# Substitutions in a minibinder against phosphohistidine phosphatase

Target, phosphohistidine phosphatase from the Rhizobium/Agrobacterium group: MRHAQAASSAASGRDFDRTLSDQGYAEAELVADKAIDLGYAPDCLISSTAIRCRQTAEIVRRTVRESLEIEFVDALYNSMPEIYATIIAGQSSNASVMLVGHNPSIDQLLEGLIGSAARRLALAGGYPTAGIAVLDYAPDRSQEGSGWILHDFVKP

Starting minibinder, 76 residues: QRRREISLLEVILRAAANVIKLRREILASGSSSDAARREDARLKKTLRRILALFRSYRAGQGPEPFADFVEDFLAQ

Predicted starting complex, target first:
Amino acid sequence: MRHAQAASSAASGRDFDRTLSDQGYAEAELVADKAIDLGYAPDCLISSTAIRCRQTAEIVRRTVRESLEIEFVDALYNSMPEIYATIIAGQSSNASVMLVGHNPSIDQLLEGLIGSAARRLALAGGYPTAGIAVLDYAPDRSQEGSGWILHDFVKP
Amino acid sequence: QRRREISLLEVILRAAANVIKLRREILASGSSSDAARREDARLKKTLRRILALFRSYRAGQGPEPFADFVEDFLAQ
């Protein structure tokens, strides 16, 4: 999941501290509701420590259930997509996880997992804010040998 | 803020542990199917990437018992 729309600046002047806009809150709520209705509620959340990611992840957590845990990884702030992929490699095959992070790394992660052709077909205009790429590990159906396929993409 | 922060080192170690476990399960099955061989190759590639990330994190820190263990495991 890419964090929802953020304000252009923070009162502190630090990018890390940029909060969601009013539109960002609305789109995060809409996307979270859609994902749950489609049966994509995660078993856990893993998020960047940036304030806009914390806010996006909290909206998802509240919408799914109050007991849903959020794990925060500071290394996801201004990171390469490899850190996201390493987190995925550490997850149990019996549980679903939602990652909340930043572009361009979230979009680059998606392309690396499903391949450039599948990514272009799914996302003609780029990876939108609050967008959720729903991925399945299906190595027998993967065309580029990464083992991942895009099952769905949820957006506001 | 939230108290559930996880370090990059913990991310690396969790990833390595899970990939090692999955590869051990394939090796223990004794399967020689194309699917099993392809999955084993993917797991080895993933573990080499995790090892590279660990070495980058620890650059210039001398002998690496974890890295030595992973290299020996990959040779099996």

The site combines an exposed strand around target F72, a helical surface from target I83 to G90, and a flank around target Y137. The binder pairs a short strand with the target's strand, lays its first helix against the helical surface, and reaches the flank with its second helix.

All structures and outcomes here come from computed predictions of the interface, with no affinity measured. Each mutant is made from the parent, the best design so far, and compared with it. Substitutions are always in the binder.

## The strand pairing and the neighbouring helices

Mutant 1 combines R2Q, I6Y and R49Y, and is predicted to be very harmful. In the parent's strand, I6 rests against target E71 and V73, while loop residue R2 has no stable partner and R49, in the second helix, only grazes target E82. The mutant cannot be placed reliably. Tyrosine may be too bulky at position 6, but its effect is not isolated.

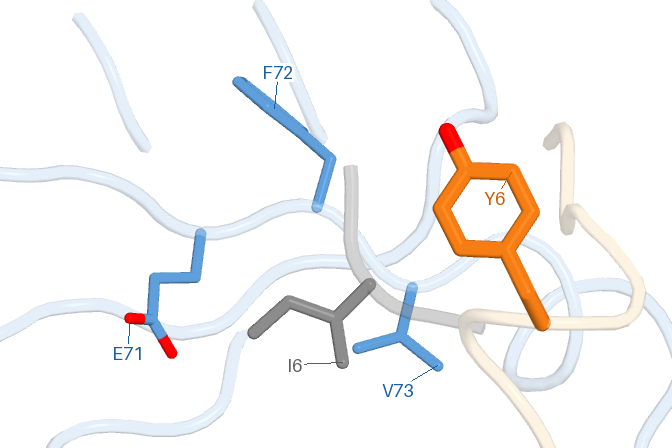
I6Y overlaid on the parent's pose near target E71, F72 and V73, with the old side chain gray, the new one orange and target residues blue. Throughout, dashed lines are the polar contacts of just the one model drawn; the description keeps to bonds found in a majority of the models.

Mutant 2 carries R14K, A15G and R42F, a set also predicted to be very harmful. In the first helix, K14 trades a salt bridge with target E71 for contact with target G90, and G15 loses alanine's packing against target T86 and A89. In the second, F42 lies against target S146 instead of hydrogen bonding to target Y137. Binder R2 gains contacts with target S67 and E69, and binder I50 with target T86, but these apparently do not cover the losses.

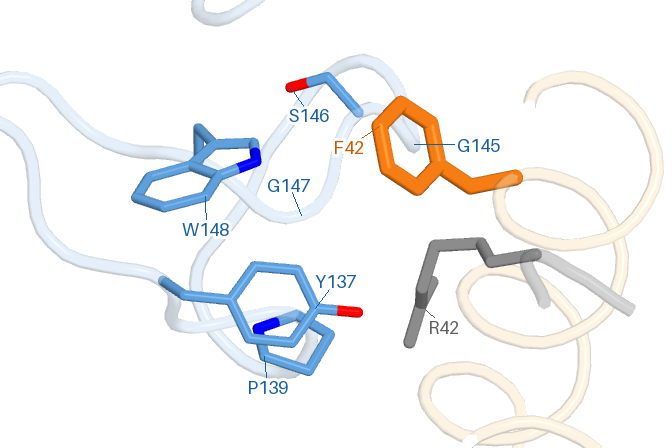
R42F with target Y137, P139 and G145 to W148.

Mutant 3, I6Q alone, is predicted to be strongly harmful. The backbone hydrogen bond to target F72 survives, but packing against target E71 and V73 disappears. A new salt bridge from binder R38 to target D140 does not rescue it. Backbone pairing seems to need the support of a hydrophobic side chain here.

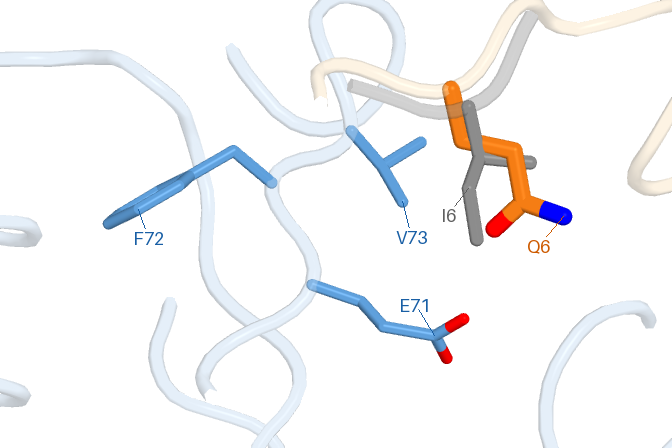
I6Q beside target E71, F72 and V73.

For mutant 4, with Q1D, N18H and R42Q, the predicted effect is very harmful. The parent's terminal Q1 makes no lasting contact, but N18, in the first helix, hydrogen bonds to the backbone of target A89 and Q91 and sits against target G90. Histidine may not match that geometry, and Q42 may fall short of target Y137. With no dependable model of the complex, the cause stays open.

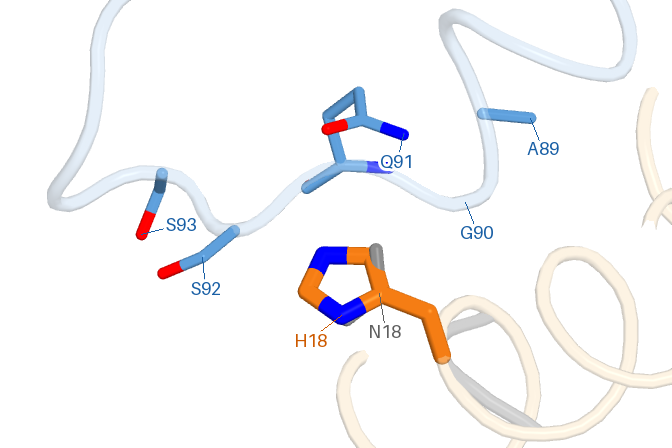
N18H beside target A89 to S93.

Mutant 5 makes the strand substitution R4L, predicted to be harmless, with essentially no change. The backbone hydrogen bond to target F72 fades to a light touch, and binder E5 loses its salt bridge to target R54. The contacts do not explain why these losses cost so little. The parent keeps R4.

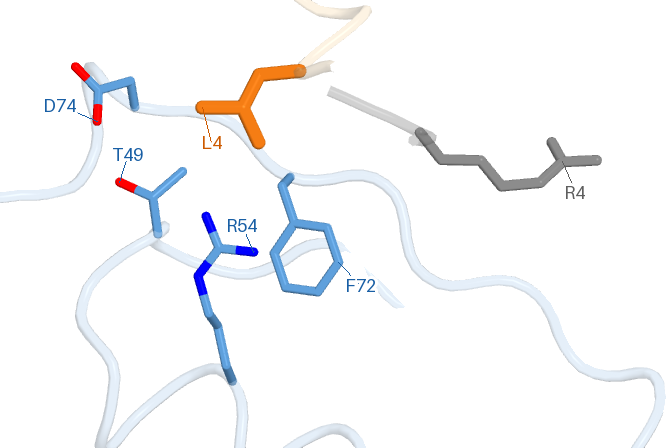
R4L, with the parent overlaid on the mutant's pose, near target T49, R54, F72 and D74.

Mutant 6 brings together I6Y, L8Y and R38M, and is predicted to be severely harmful. In the parent, L8 in the first helix nestles against target A75 and I83, close to the strand's I6, while R38 in the second has no regular partner. No convincing binding arrangement emerges, perhaps because aromatic rings crowd surfaces that suit aliphatic side chains.

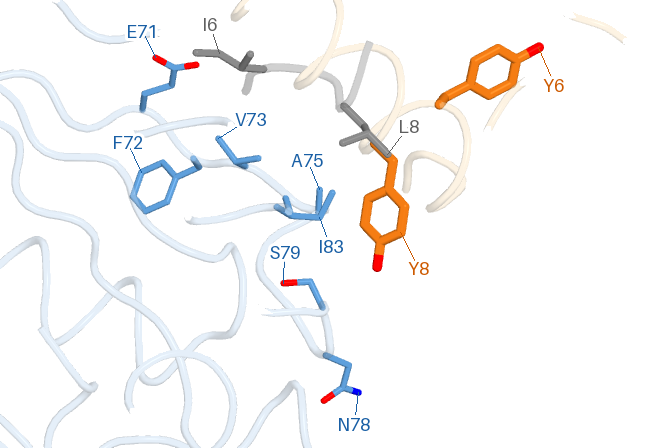
L8Y and I6Y near target E71, F72, V73, A75 and I83.

In mutant 7, A15Q, E39S and R49Q are together predicted to be very harmful. Glutamine needs more room than A15 occupies against target T86 and A89. In the second helix, serine is probably too short to keep E39's hydrogen bond and packing with target Y137, whereas R49 has little contact to lose. The mutant's position on the target is uncertain, so these remain guesses.

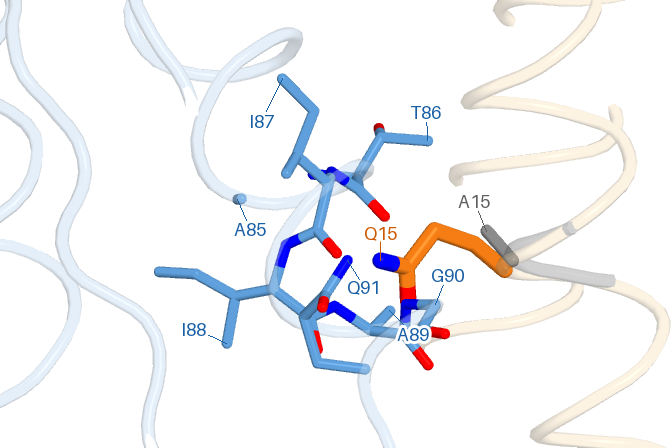
A15Q overlaid on the parent's pose, against target A85 to Q91.

Mutant 8 changes only L8K and is predicted to be strongly harmful. Leucine covers the nonpolar side chains of target A75 and I83; with lysine, the binder finds no reliable placement. The likely reason is the cost of stripping water from a charge on a hydrophobic patch.

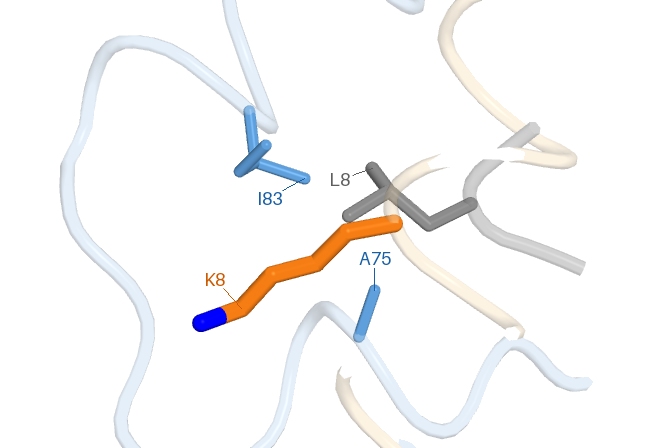
L8K with target A75 and I83.

## Side chains along the strand

Mutant 9 changes only E5Y and is predicted to be helpful. The strand's E5 forms a salt bridge with target R54. Tyrosine keeps that partner through a hydrogen bond and adds packing against target T49 and F72, so it probably gains by covering more surface while still offering a polar group.

This mutant becomes the parent. In its model, binder R4 forms salt bridges with target E69 and E71, I6 packs against target E71 without V73, and R42 hydrogen bonds to the backbone of target G145.

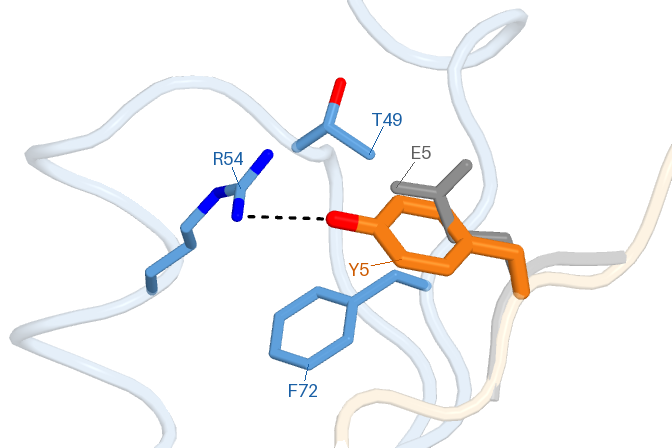
E5Y with target T49, R54 and F72.

Mutant 10, I6L, is predicted to be harmless, coming out level with the parent. Leucine keeps the backbone bond to target F72 and the contact with target E71, and also reaches target V73. Set beside I6Q, this suggests that aliphatic character matters more than where the side chain branches. I6 is retained.

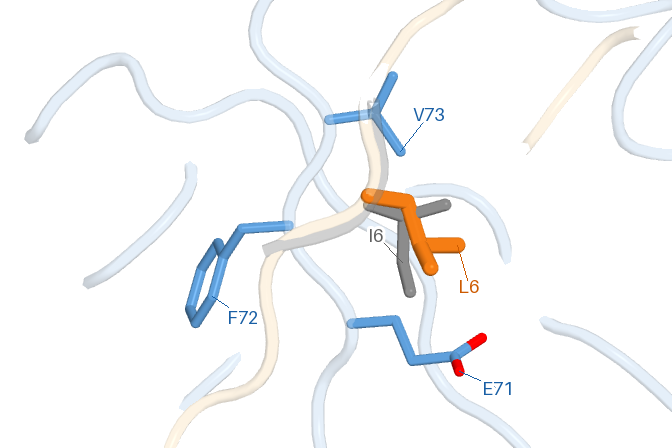
I6L beside target E71, F72 and V73.

Mutant 11 joins I6L with A15G and K45R, and the combination is predicted to be harmless but no gain. L6 again reaches target V73, G15 only skims the target helix, and R45, in the second helix, gains a hydrogen bond to the backbone of target G145. Binder R2 also pairs with the backbone of target I70, and I50 meets target T86. Added contacts need not improve a design, and the parent stays.

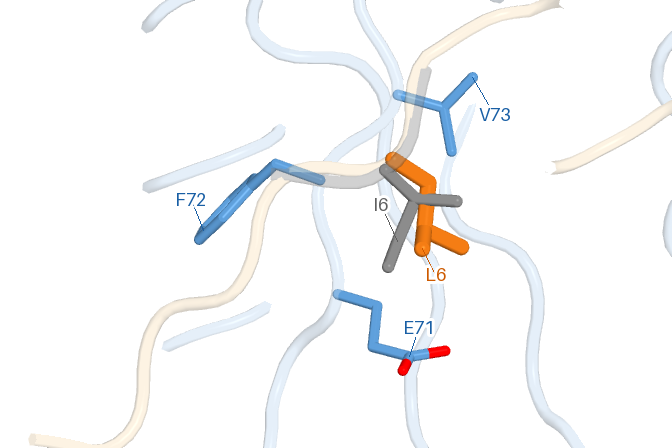
I6L in mutant 11, with target E71, F72 and V73.

Mutant 12, with Q1E, R4L and I12V, is predicted to be very harmful. The parent's Q1 just brushes target R61, as I12 in the first helix does target T86. R4L was tolerated earlier, but it now removes salt bridges to target E69 and E71, which may explain why no trustworthy complex results. The other substitutions cannot be excluded.

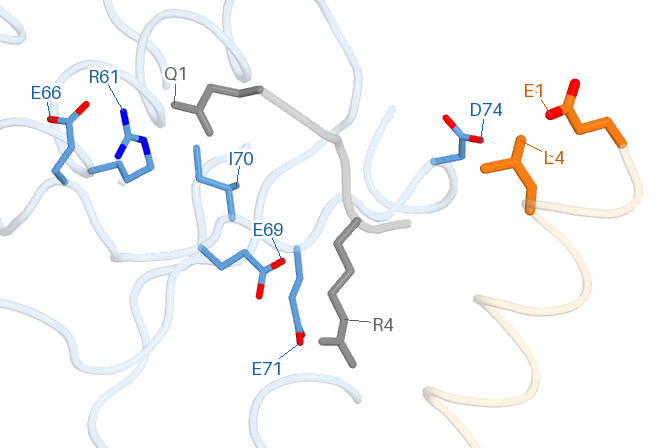
R4L and Q1E overlaid on the parent's pose, near target R61, E69, I70 and E71.

## The helical face and the flank around target Y137

In mutant 13, I6N, N18Y and R42E are predicted to be severely harmful as a group. Position 6 turns polar, a large ring replaces the amide that bonds to the backbone of target A89 and Q91, and glutamate cannot donate arginine's hydrogen bond to target G145. Any of these could account for the lack of a reliable placement.

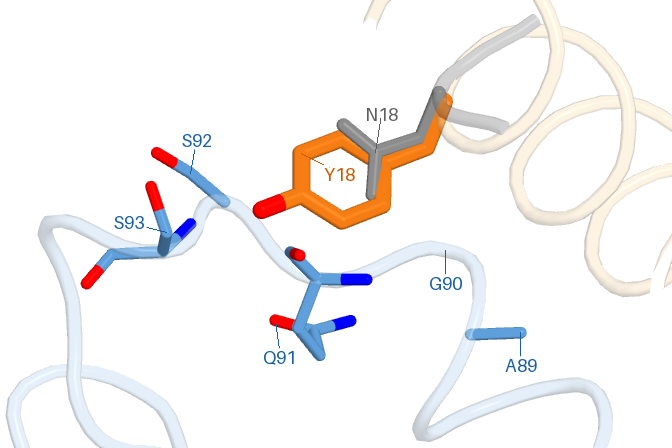
N18Y overlaid on the parent's pose, beside target A89 to S93.

In mutant 14, R2P, A15G and K45R are predicted to be helpful as a group. Loop position 2 has no lasting contact before or after, and R45 only grazes target G145. G15 gives up alanine's packing against target T86 and A89, while binder I50 settles against target T86, as in the earlier A15G mutants.

Losing the methyl group may let the helices approach more closely, and proline may stiffen the loop. Still, A15G and K45R brought no gain alongside I6L, and no single substitution can take the credit. All three pass into the new parent.

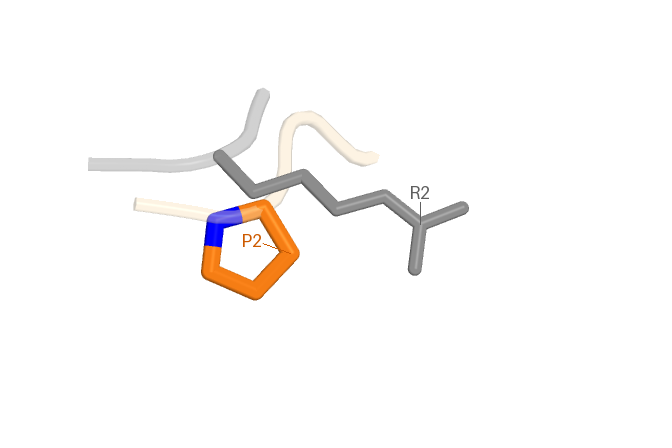
R2P, with no target residue near enough to be drawn.

Mutant 15 carries I6L, D34S and A35R, and is predicted to be harmful. L6 adds contact with target V73. In the second helix, position 34 remains without a partner, while R35 gains packing and a salt bridge with target D140. These apparently favorable contacts do not explain the result.

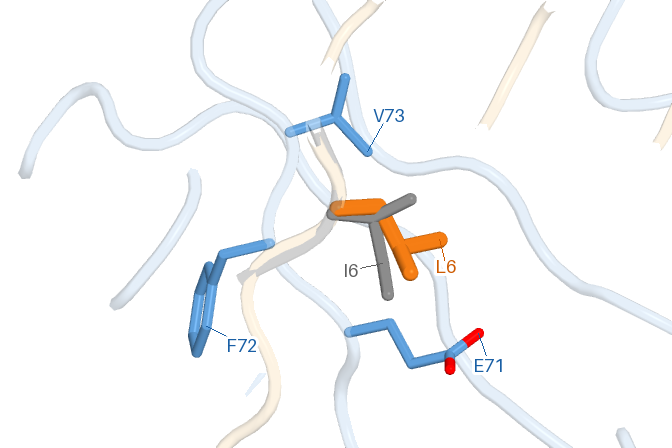
I6L in mutant 15, with target E71, F72 and V73.

Mutant 16 has A35R by itself, which is predicted to be harmful. The salt bridge to target D140 forms again, but binder R42 shifts from the backbone of target G145 to target Y137, and binder E39 stops packing against that ring. The new charge pair seems to disturb a better arrangement nearby, and could also account for mutant 15.

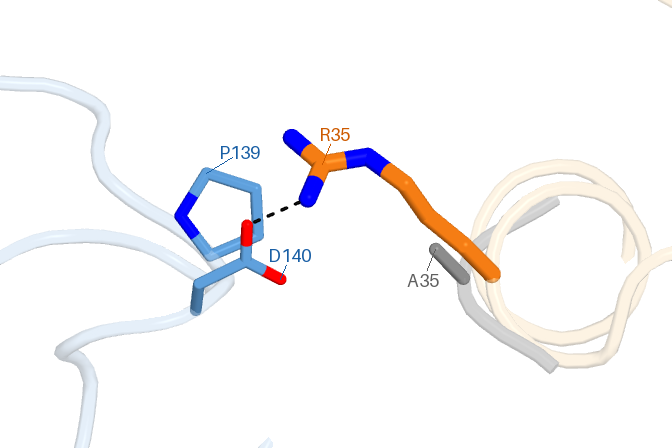
A35R with target P139 and D140.

The prediction for mutant 17, E39R, is harmful too. Glutamate in the second helix both hydrogen bonds to and lies against target Y137, whereas arginine holds no stable contact. A carboxylate can accept a bond from the tyrosine hydroxyl, which probably makes it the better partner.

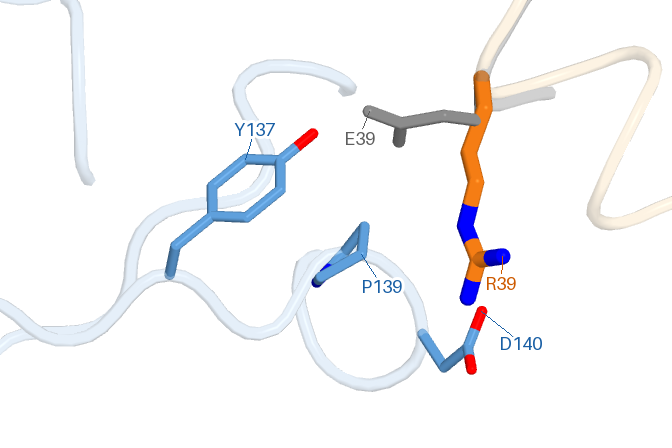
E39R near target Y137, P139 and D140.

Mutant 18, G15S, is predicted to be very harmful. Serine in the first helix gains packing against target T86 and a hydrogen bond to its backbone, yet binder V11 and I50 both lose their packing on that residue. Alanine here allowed the V11 contact, so the added hydroxyl may hold the surfaces apart at the expense of surrounding hydrophobic contact.

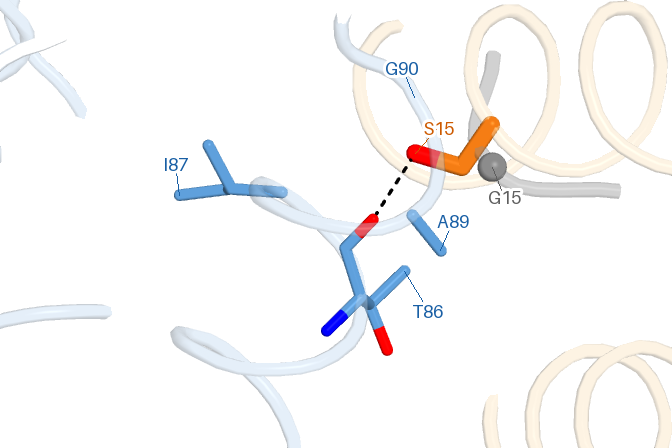
G15S against target T86, I87, A89 and G90.

Mutant 19, R42A, is predicted to be harmful. The hydrogen bond from the second helix to the backbone of target G145 gives way to a faint touch, and binder E39 loses its packing against target Y137. Arginine seems both to reach the target loop and to help position its neighbour.

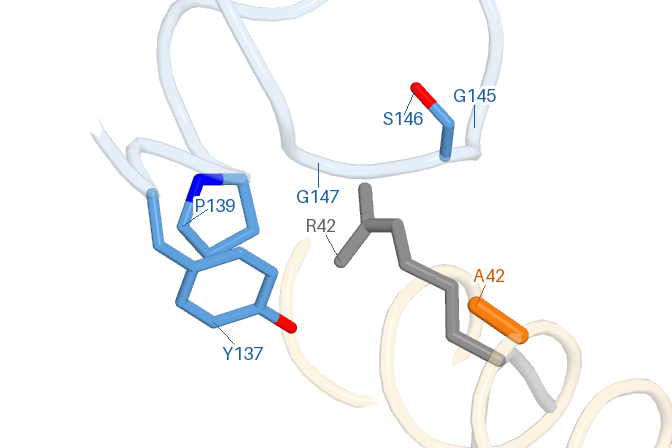
R42A with target Y137, P139 and G145 to G147.

## The whole interface

The best design is mutant 14, which carries R2P, E5Y, A15G and K45R. Its interface is confidently modelled and is predicted to be far better than the starting one.

Final sequence: QPRRYISLLEVILRGAANVIKLRREILASGSSSDAARREDARLKRTLRRILALFRSYRAGQGPEPFADFVEDFLAQ

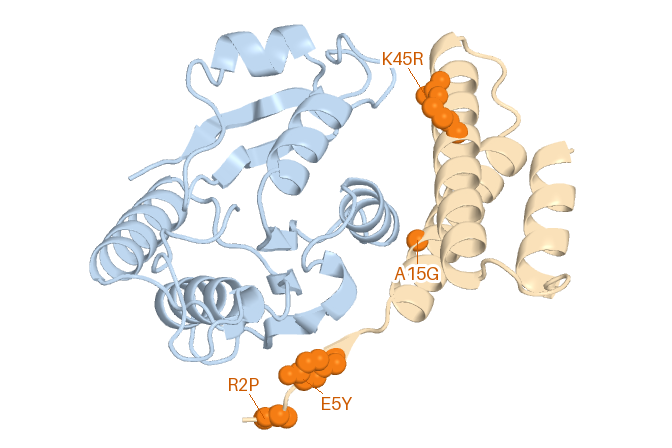
The final complex, with the target pale blue, the binder pale orange and side chains that differ from the start as orange spheres.

Along the strand, the predictions favor backbone pairing with target F72, supported by tyrosine at binder position 5 against target T49, R54 and F72, and by isoleucine or leucine at position 6. Binder R4 and R14 complement the acidic edge formed by target E69 and E71, although neither is shown to be essential by itself.

On the helical face, they favor hydrophobic side chains at binder positions 8, 11, 50 and 53 over target V73, A75, I83, T86 and I87, with a minimal residue at position 15, glycine in the best design. Binder N18 supplies hydrogen bonds to the target backbone, though it was only replaced in combinations. On the flank, they favor glutamate at position 39 for target Y137 and arginine at position 42 for target G145.

The predictions disfavor a polar side chain at binder position 6, lysine at 8, serine at 15, arginine at 35 or 39, and alanine at 42. Tyrosine at 6 or 8 is also suspect, on evidence from combinations alone. On this surface, a new hydrogen bond or salt bridge appears to be a poor trade when it displaces the packing around it.